The target is a winged helix-turn-helix transcriptional regulator from Streptomyces.

Target sequence: MNRVPSSLREAQAELFQALGHPVRVRVLEVLQDGPIPVQELLAALELEIESSELARQLAMLLGCGVVTVNRRGTAAVYEGAGEDVAELLAVARRISSVRLSGLSEPLEPVRGPGRGAEPEPAP

Starting binder sequence: MTRREAYRRVLLDFLGDMAVYKVNGGKPPPVPSPENMRALLEGAAEYGDEYLMEFLREFLRLQ

Predicted starting complex, target first:
Amino acid sequence: MNRVPSSLREAQAELFQALGHPVRVRVLEVLQDGPIPVQELLAALELEIESSELARQLAMLLGCGVVTVNRRGTAAVYEGAGEDVAELLAVARRISSVRLSGLSEPLEPVRGPGRGAEPEPAP
Amino acid sequence: MTRREAYRRVLLDFLGDMAVYKVNGGKPPPVPSPENMRALLEGAAEYGDEYLMEFLREFLRLQ
């Protein structure tokens, strides 16, 4: 009984550690669109990354269970976690965007009291 | 294609096959062709790829 709460915190810590790297975040973002063979994953990341470093990062995600891998034909195909991890990353992105906005200009210019007041969605 | 580009492609396929085996079990990973095994060994030495060396040692133990 008491070990389950301690084990849960350890599992949560391992999850956050697995998510705590820019390459791993990007991998999870790409995998939200569905399963992808490893060669196509490398291309889709659009990162300058060595292949063995990508493989190391994928191993960390596999180890905590947020990514799976299976053979399909001659290729290893990676598949990401479901909606819960995607939601966690979305919140993390919003928190991070607030921090970065405090260091730089907002994405949209602040409008003065001029005549551009019609409502429209922000990009 | 450069030797580094060829190495990087062969490496990803090899490590992916090892990952499938380690996660799911079952049959051992496919044996790379002699040309691909040479590329892995030469690349591991040339680029000092410790991560690949770990998996190469594990793969050879399965043989």

All the structures and binding effects described here come from computer prediction, not from experiments.

## Mutant 1: Asp49Leu

Asp49Leu, in a binder loop, is expected to reduce affinity sharply compared with the starting design, our first reference. Asp49 hydrogen bonds to the target's Ser52, which leucine's hydrocarbon side chain cannot do. The mutant has no reliable predicted binding pose, so its new contacts are unknown.

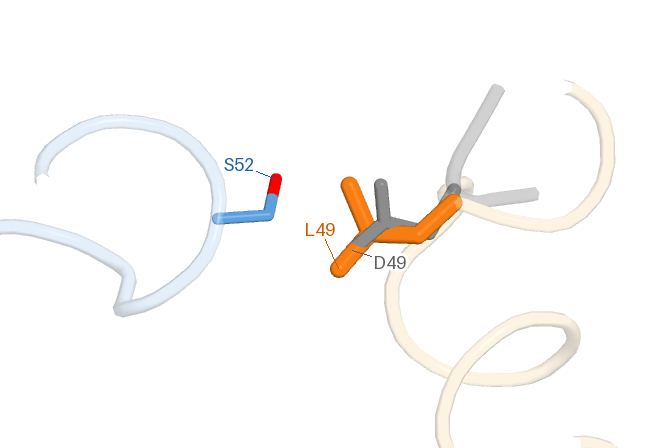
Asp49Leu laid onto the reference pose near Ser52, with the old side chain in gray, the new one in orange and the target residue in blue. Each close-up shows one of several predicted models, with close polar atoms joined by dashes; the description keeps to bonds found in a majority of the models.

## Mutant 2: Asp49Val

Asp49Val puts a smaller, branched side chain in the same spot and is also expected to reduce affinity greatly. Again the binder cannot be placed with confidence. Valine has no way to replace the hydrogen bond to target Ser52, which suggests that the trouble goes beyond leucine's size.

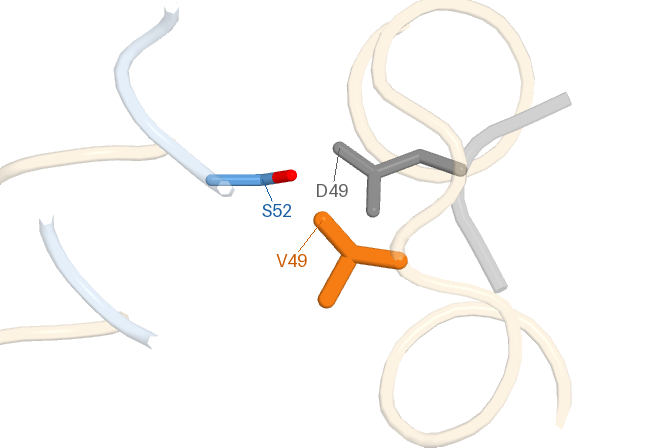
Asp49Val laid onto the reference pose, beside target Ser52.

## Mutant 3: Asp13Tyr

In the binder's first helix, Asp13Tyr is expected to reduce affinity severely. Asp13 lies against the target's Gln39 and hydrogen bonds to it. A bulky aromatic ring may not fit where that short carboxylate does, though the mutant complex is too uncertain to confirm this.

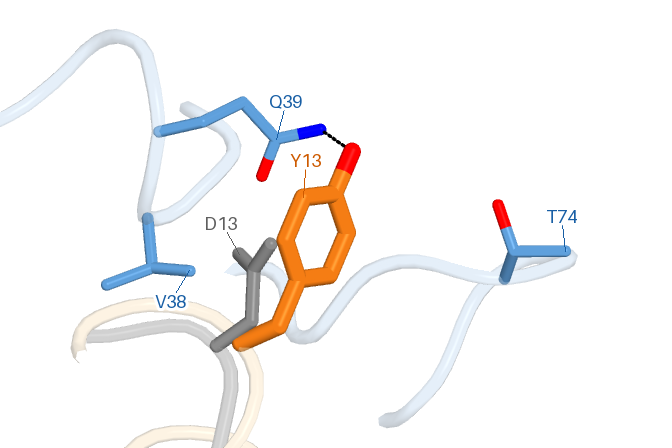
Asp13Tyr with target Val38, Gln39 and Thr74.

## Mutant 4: Asp17Lys

A large reduction in affinity is expected from Asp17Lys, one helical turn further along. Asp17 forms a salt bridge with the target's Arg71. Lysine reverses the charge, plausibly turning attraction into repulsion, and no dependable pose emerges.

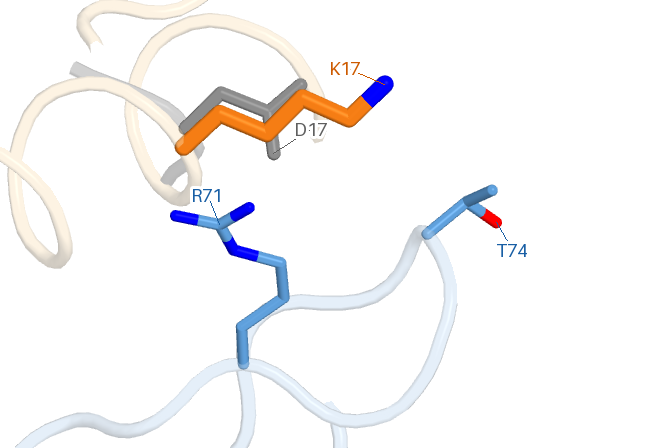
Asp17Lys with target Arg71 and Thr74.

## Mutant 5: Tyr51Trp

Tyr51Trp enlarges an aromatic residue in the binder's third helix and is expected to reduce affinity substantially. Tyr51 rests against Ala55 and Arg56 on a target helix. Tryptophan's double ring may be the wrong shape for that surface, but the prediction leaves its placement unresolved.

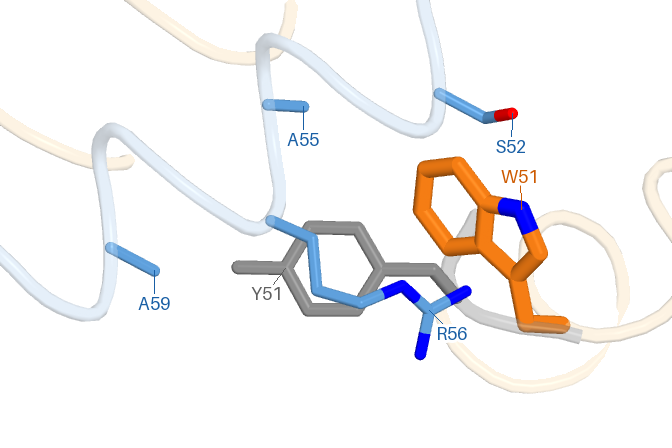
Tyr51Trp with target Ser52, Ala55, Arg56 and Ala59.

## Mutant 6: Leu12Met

Back in the first helix, Leu12Met is expected to reduce affinity steeply. Leu12 nestles among the target's Val38, Gln39, Leu42, Ser51 and Leu54. Methionine is hydrophobic too, yet it yields no convincing complex. This patch may prefer leucine's compact, branched shape to a longer, more flexible chain.

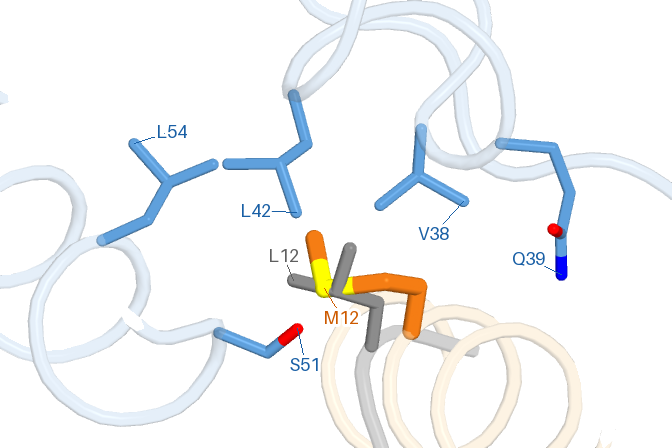
Leu12Met with target Val38, Gln39, Leu42, Ser51 and Leu54.

## Mutant 7: Val23Ala

Val23Ala, near the end of the first helix, is expected to enhance affinity, and this mutant becomes the reference. Valine sits against the target's Leu62 and Val69, whereas alanine only grazes Val69. The binder's Arg9 also stops packing against target Gln39. These lost contacts do not explain the gain, although alanine's greater tendency to form helices might contribute.

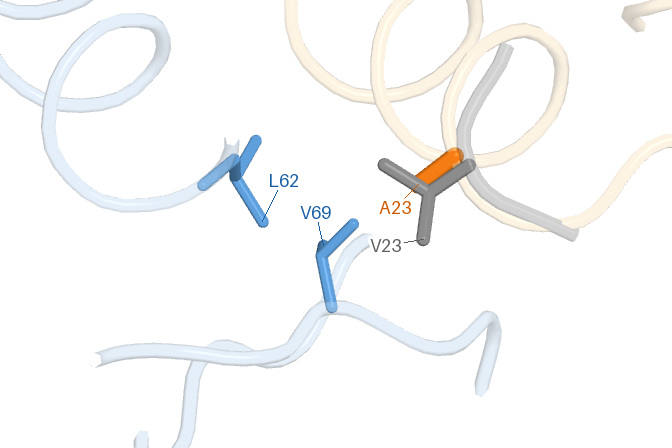
Val23Ala with target Leu62 and Val69.

## Mutant 8: Arg8Asn

With Arg8Asn in the first helix, affinity is expected to stay about the same, so the reference keeps arginine. Arg8 hydrogen bonds to the backbone of target Ile49, forms a salt bridge with Glu50 and uses its own backbone to hydrogen bond to Ser51. Asparagine simply leans on Ser51, and the binder's Tyr51 loses its packing against target Ser52. Arginine's polar contacts may be worth less than they appear.

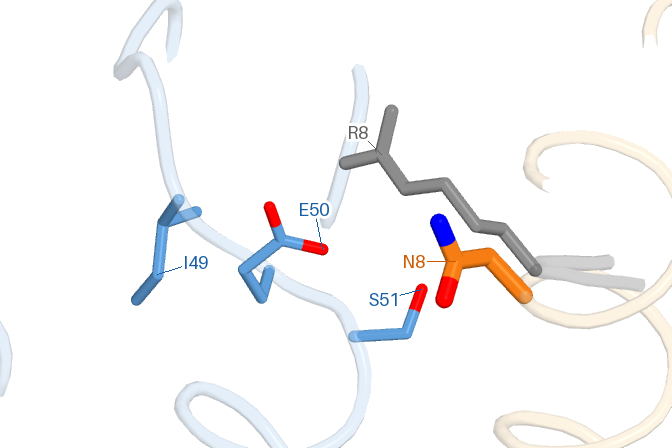
Arg8Asn with target Ile49, Glu50 and Ser51.

## Mutant 9: Asp17Glu

Asp17Glu lengthens the side chain by one carbon and is expected to reduce affinity greatly. Glutamate keeps the salt bridge to target Arg71, but the binder's Pro30 no longer rests against that arginine. Charge alone seems insufficient here: the shorter aspartate may hold Arg71 where both contacts can form.

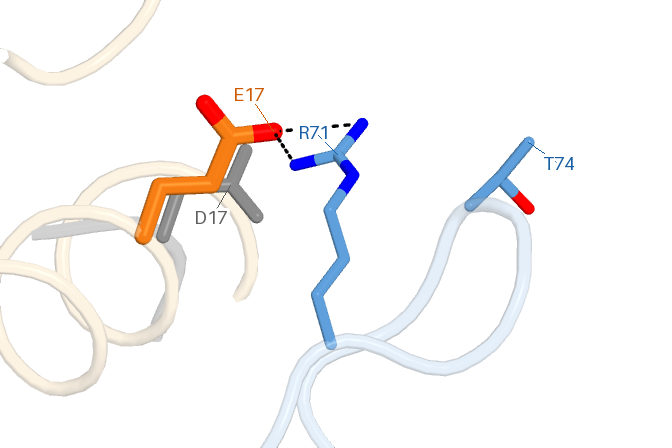
Asp17Glu with target Arg71 and Thr74.

## Mutant 10: Asn24Leu

At the far end of the first helix, Asn24Leu is expected to reduce affinity drastically. Asn24 hydrogen bonds to Asn70 and the backbone of Val69, both on a target strand. Leucine is similar in size but lacks the amide, a likely reason that the mutant finds no clear binding position.

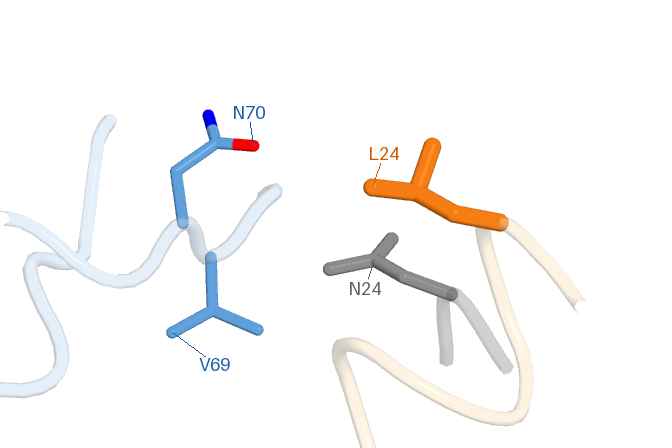
Asn24Leu with target Val69 and Asn70.

## Mutant 11: Arg9Glu

Reversing a first-helix charge with Arg9Glu is expected to reduce affinity by a wide margin. The backbone of Arg9 hydrogen bonds to target Gln39, which glutamate hardly reaches. The binder's Asp13 also loses its hydrogen bond and packing with Gln39, and Arg8 loses its backbone bond to target Ser51. The mutation appears to unsettle this whole stretch of the interface.

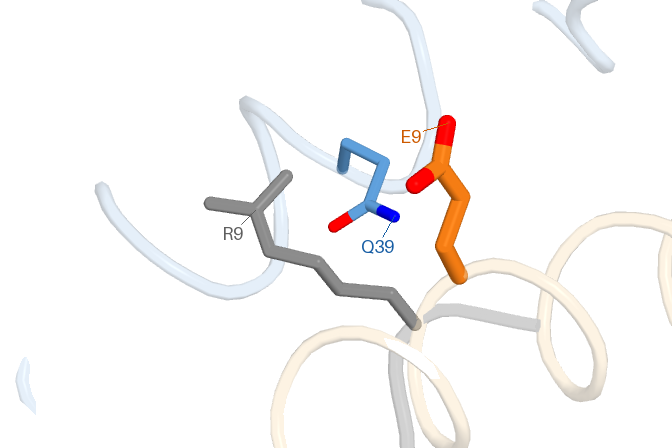
Arg9Glu with target Gln39.

## Mutant 12: Asp49His

Asp49His brings a polar ring to the binder loop and is expected to reduce affinity sharply. Histidine could in principle replace aspartate's hydrogen bond to target Ser52, but like leucine and valine it gives no trustworthy pose. Together, the three suggest a need for aspartate's particular geometry or negative charge.

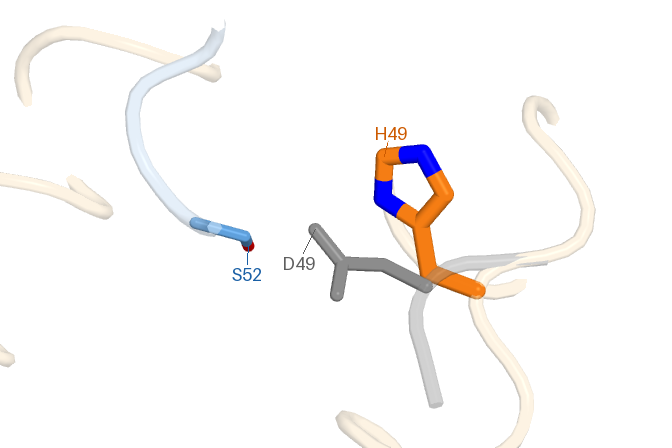
Asp49His laid onto the reference pose, beside target Ser52.

## Mutant 13: Ala39Ile

Enhanced affinity is expected from Ala39Ile, in the binder's second helix, and it joins Val23Ala in the reference. Neither alanine nor isoleucine makes a lasting contact with the target, so the interface offers no direct explanation. The larger hydrophobic side chain might improve packing within the binder itself.

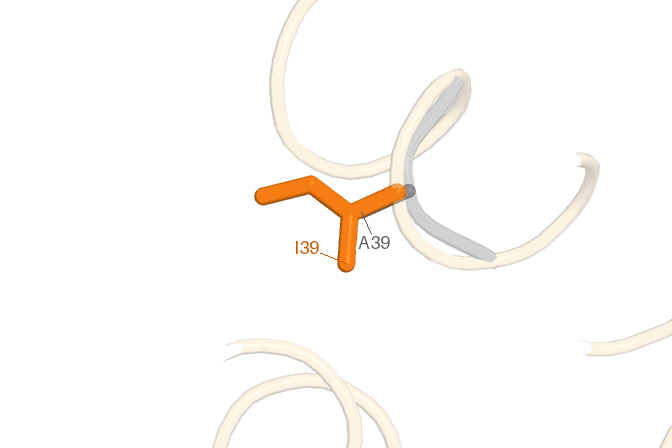
Ala39Ile, with no target residue close enough to draw.

## Mutant 14: Pro30Gln

The loop mutation Pro30Gln is expected to reduce affinity. Proline's ring lies against the target's Arg71, while glutamine only brushes it. Proline also restricts the backbone, so replacing it may cost both a packing surface and some of the loop's rigidity.

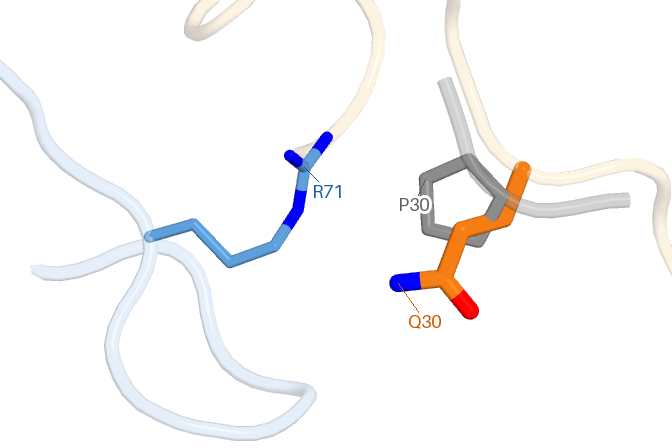
Pro30Gln with target Arg71.

## Mutant 15: Arg9Asn

Arg9Asn puts a neutral amide in the first helix and is expected to reduce affinity severely. The backbone hydrogen bond to target Gln39 survives, and asparagine adds packing against that residue. Nearby, binder Leu11 gains contact with target Ser52, while binder Leu12 loses contact with target Leu54. These shifts do not readily explain the drop. Since both glutamate and asparagine fare badly, arginine's length or positive charge may matter.

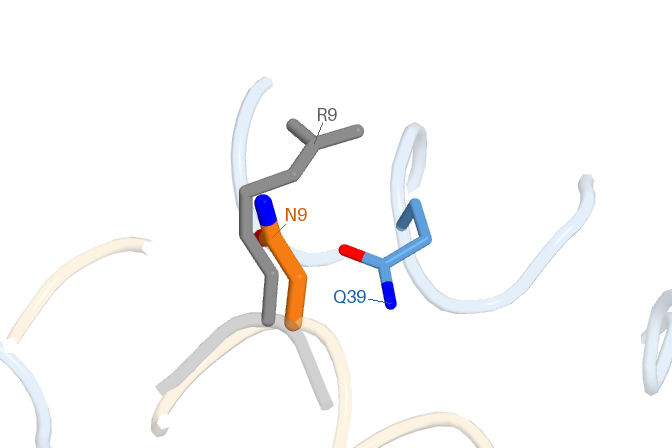
Arg9Asn with target Gln39.

## Mutant 16: Tyr51Arg

Greatly reduced affinity is expected with Tyr51Arg in the third helix. In the reference, tyrosine covers the target's Ser52, Ala55 and Arg56. Arginine instead brings a positive charge close to Arg56, where repulsion is likely. Alongside the tryptophan result, this suggests a surface suited to an uncharged ring of tyrosine's size.

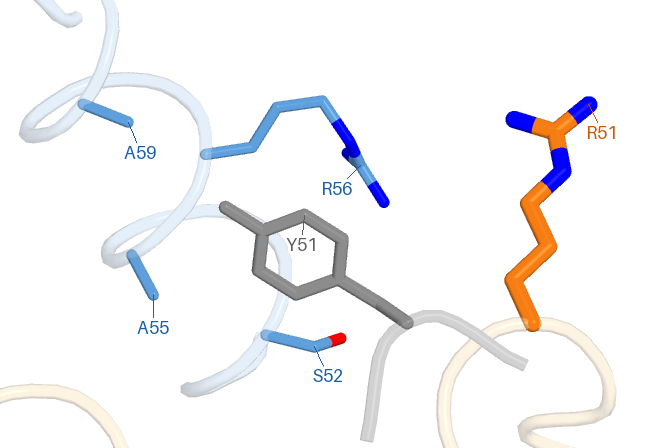
Tyr51Arg with target Ser52, Ala55, Arg56 and Ala59.

## Mutant 17: Arg8Trp

Arg8Trp, in the first helix, is expected to reduce affinity substantially. Arginine's polar links to target Ile49, Glu50 and Ser51 give way to a complex too uncertain to interpret. Because asparagine is tolerated here, tryptophan's rigid bulk is a likelier cause than the missing salt bridge.

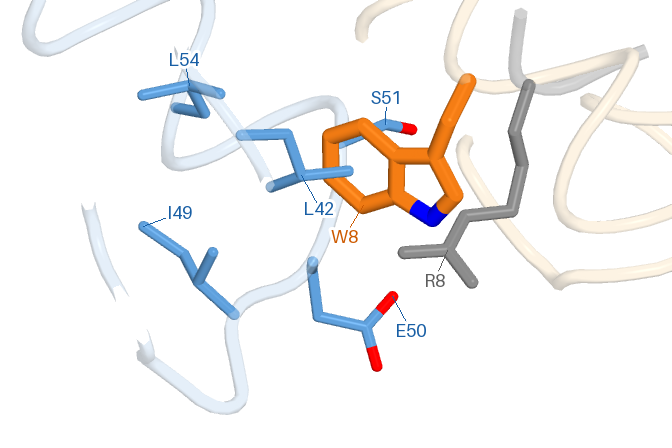
Arg8Trp with target Leu42, Ile49, Glu50, Ser51 and Leu54.

## Mutant 18: Leu52Ala

Trimming a third-helix side chain with Leu52Ala is expected to enhance affinity, and the mutation is kept. Both leucine and alanine make only glancing contact with target Ser52, and the binder's Leu12 loses its packing against target Leu54. The contacts leave the gain unexplained, though a smaller side chain might let the binder's helices settle differently.

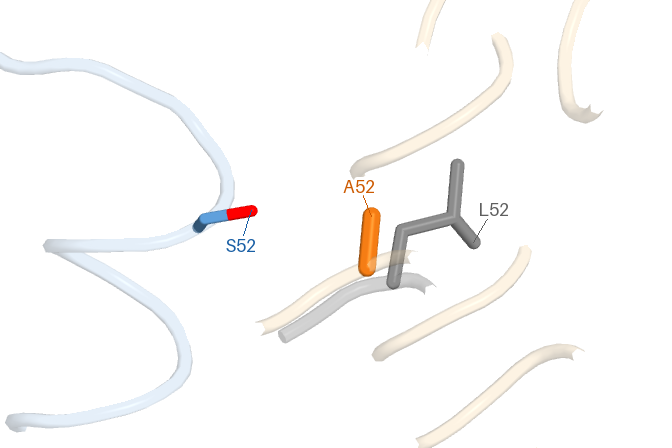
Leu52Ala with target Ser52.

## What this target wants

The best design in the series is Val23Ala+Ala39Ile+Leu52Ala. Its interface is predicted with confidence, and the combination is expected to enhance affinity greatly over the starting design.

Final binder sequence: MTRREAYRRVLLDFLGDMAVYKANGGKPPPVPSPENMRILLEGAAEYGDEYAMEFLREFLRLQ

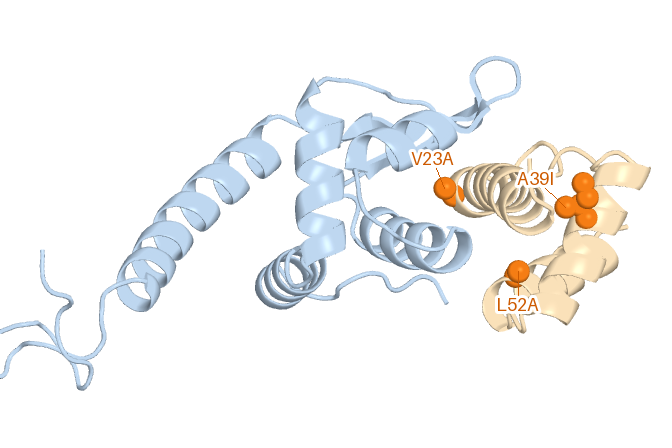
The whole final complex, with the target in pale blue, the binder in pale orange and the side chains that differ from the start as orange spheres.

The predictions favor a binder whose first helix carries most of the interface. Leu12 supplies a branched hydrophobic side chain to the target patch formed by Val38, Gln39, Leu42 and Ser51. Short polar residues make the specific links: Asp13 to target Gln39, Asp17 to target Arg71, and Asn24 to target Val69 and Asn70. The binder's Leu11, Leu15 and Val20 add packing, and its Arg4 pairs with target Glu50, but none of these four is tested by a mutant.

Beyond that helix, the predictions favor Pro30 against target Arg71, Asp49 bonded to target Ser52, and Tyr51 across target Ser52, Ala55 and Arg56. They also favor arginine at binder position 9, while position 8 accepts either arginine or asparagine.

The changes to avoid in the binder are charge reversals at 9 and 17, a positive charge at 51, and bulkier rings at 8, 13 and 51. Hydrophobic replacements at 24 and 49 also fare poorly, as do even the conservative Leu12Met and Asp17Glu. The predicted gains in affinity lie at the edge of the interface or away from it, with alanine at binder positions 23 and 52 and isoleucine at 39.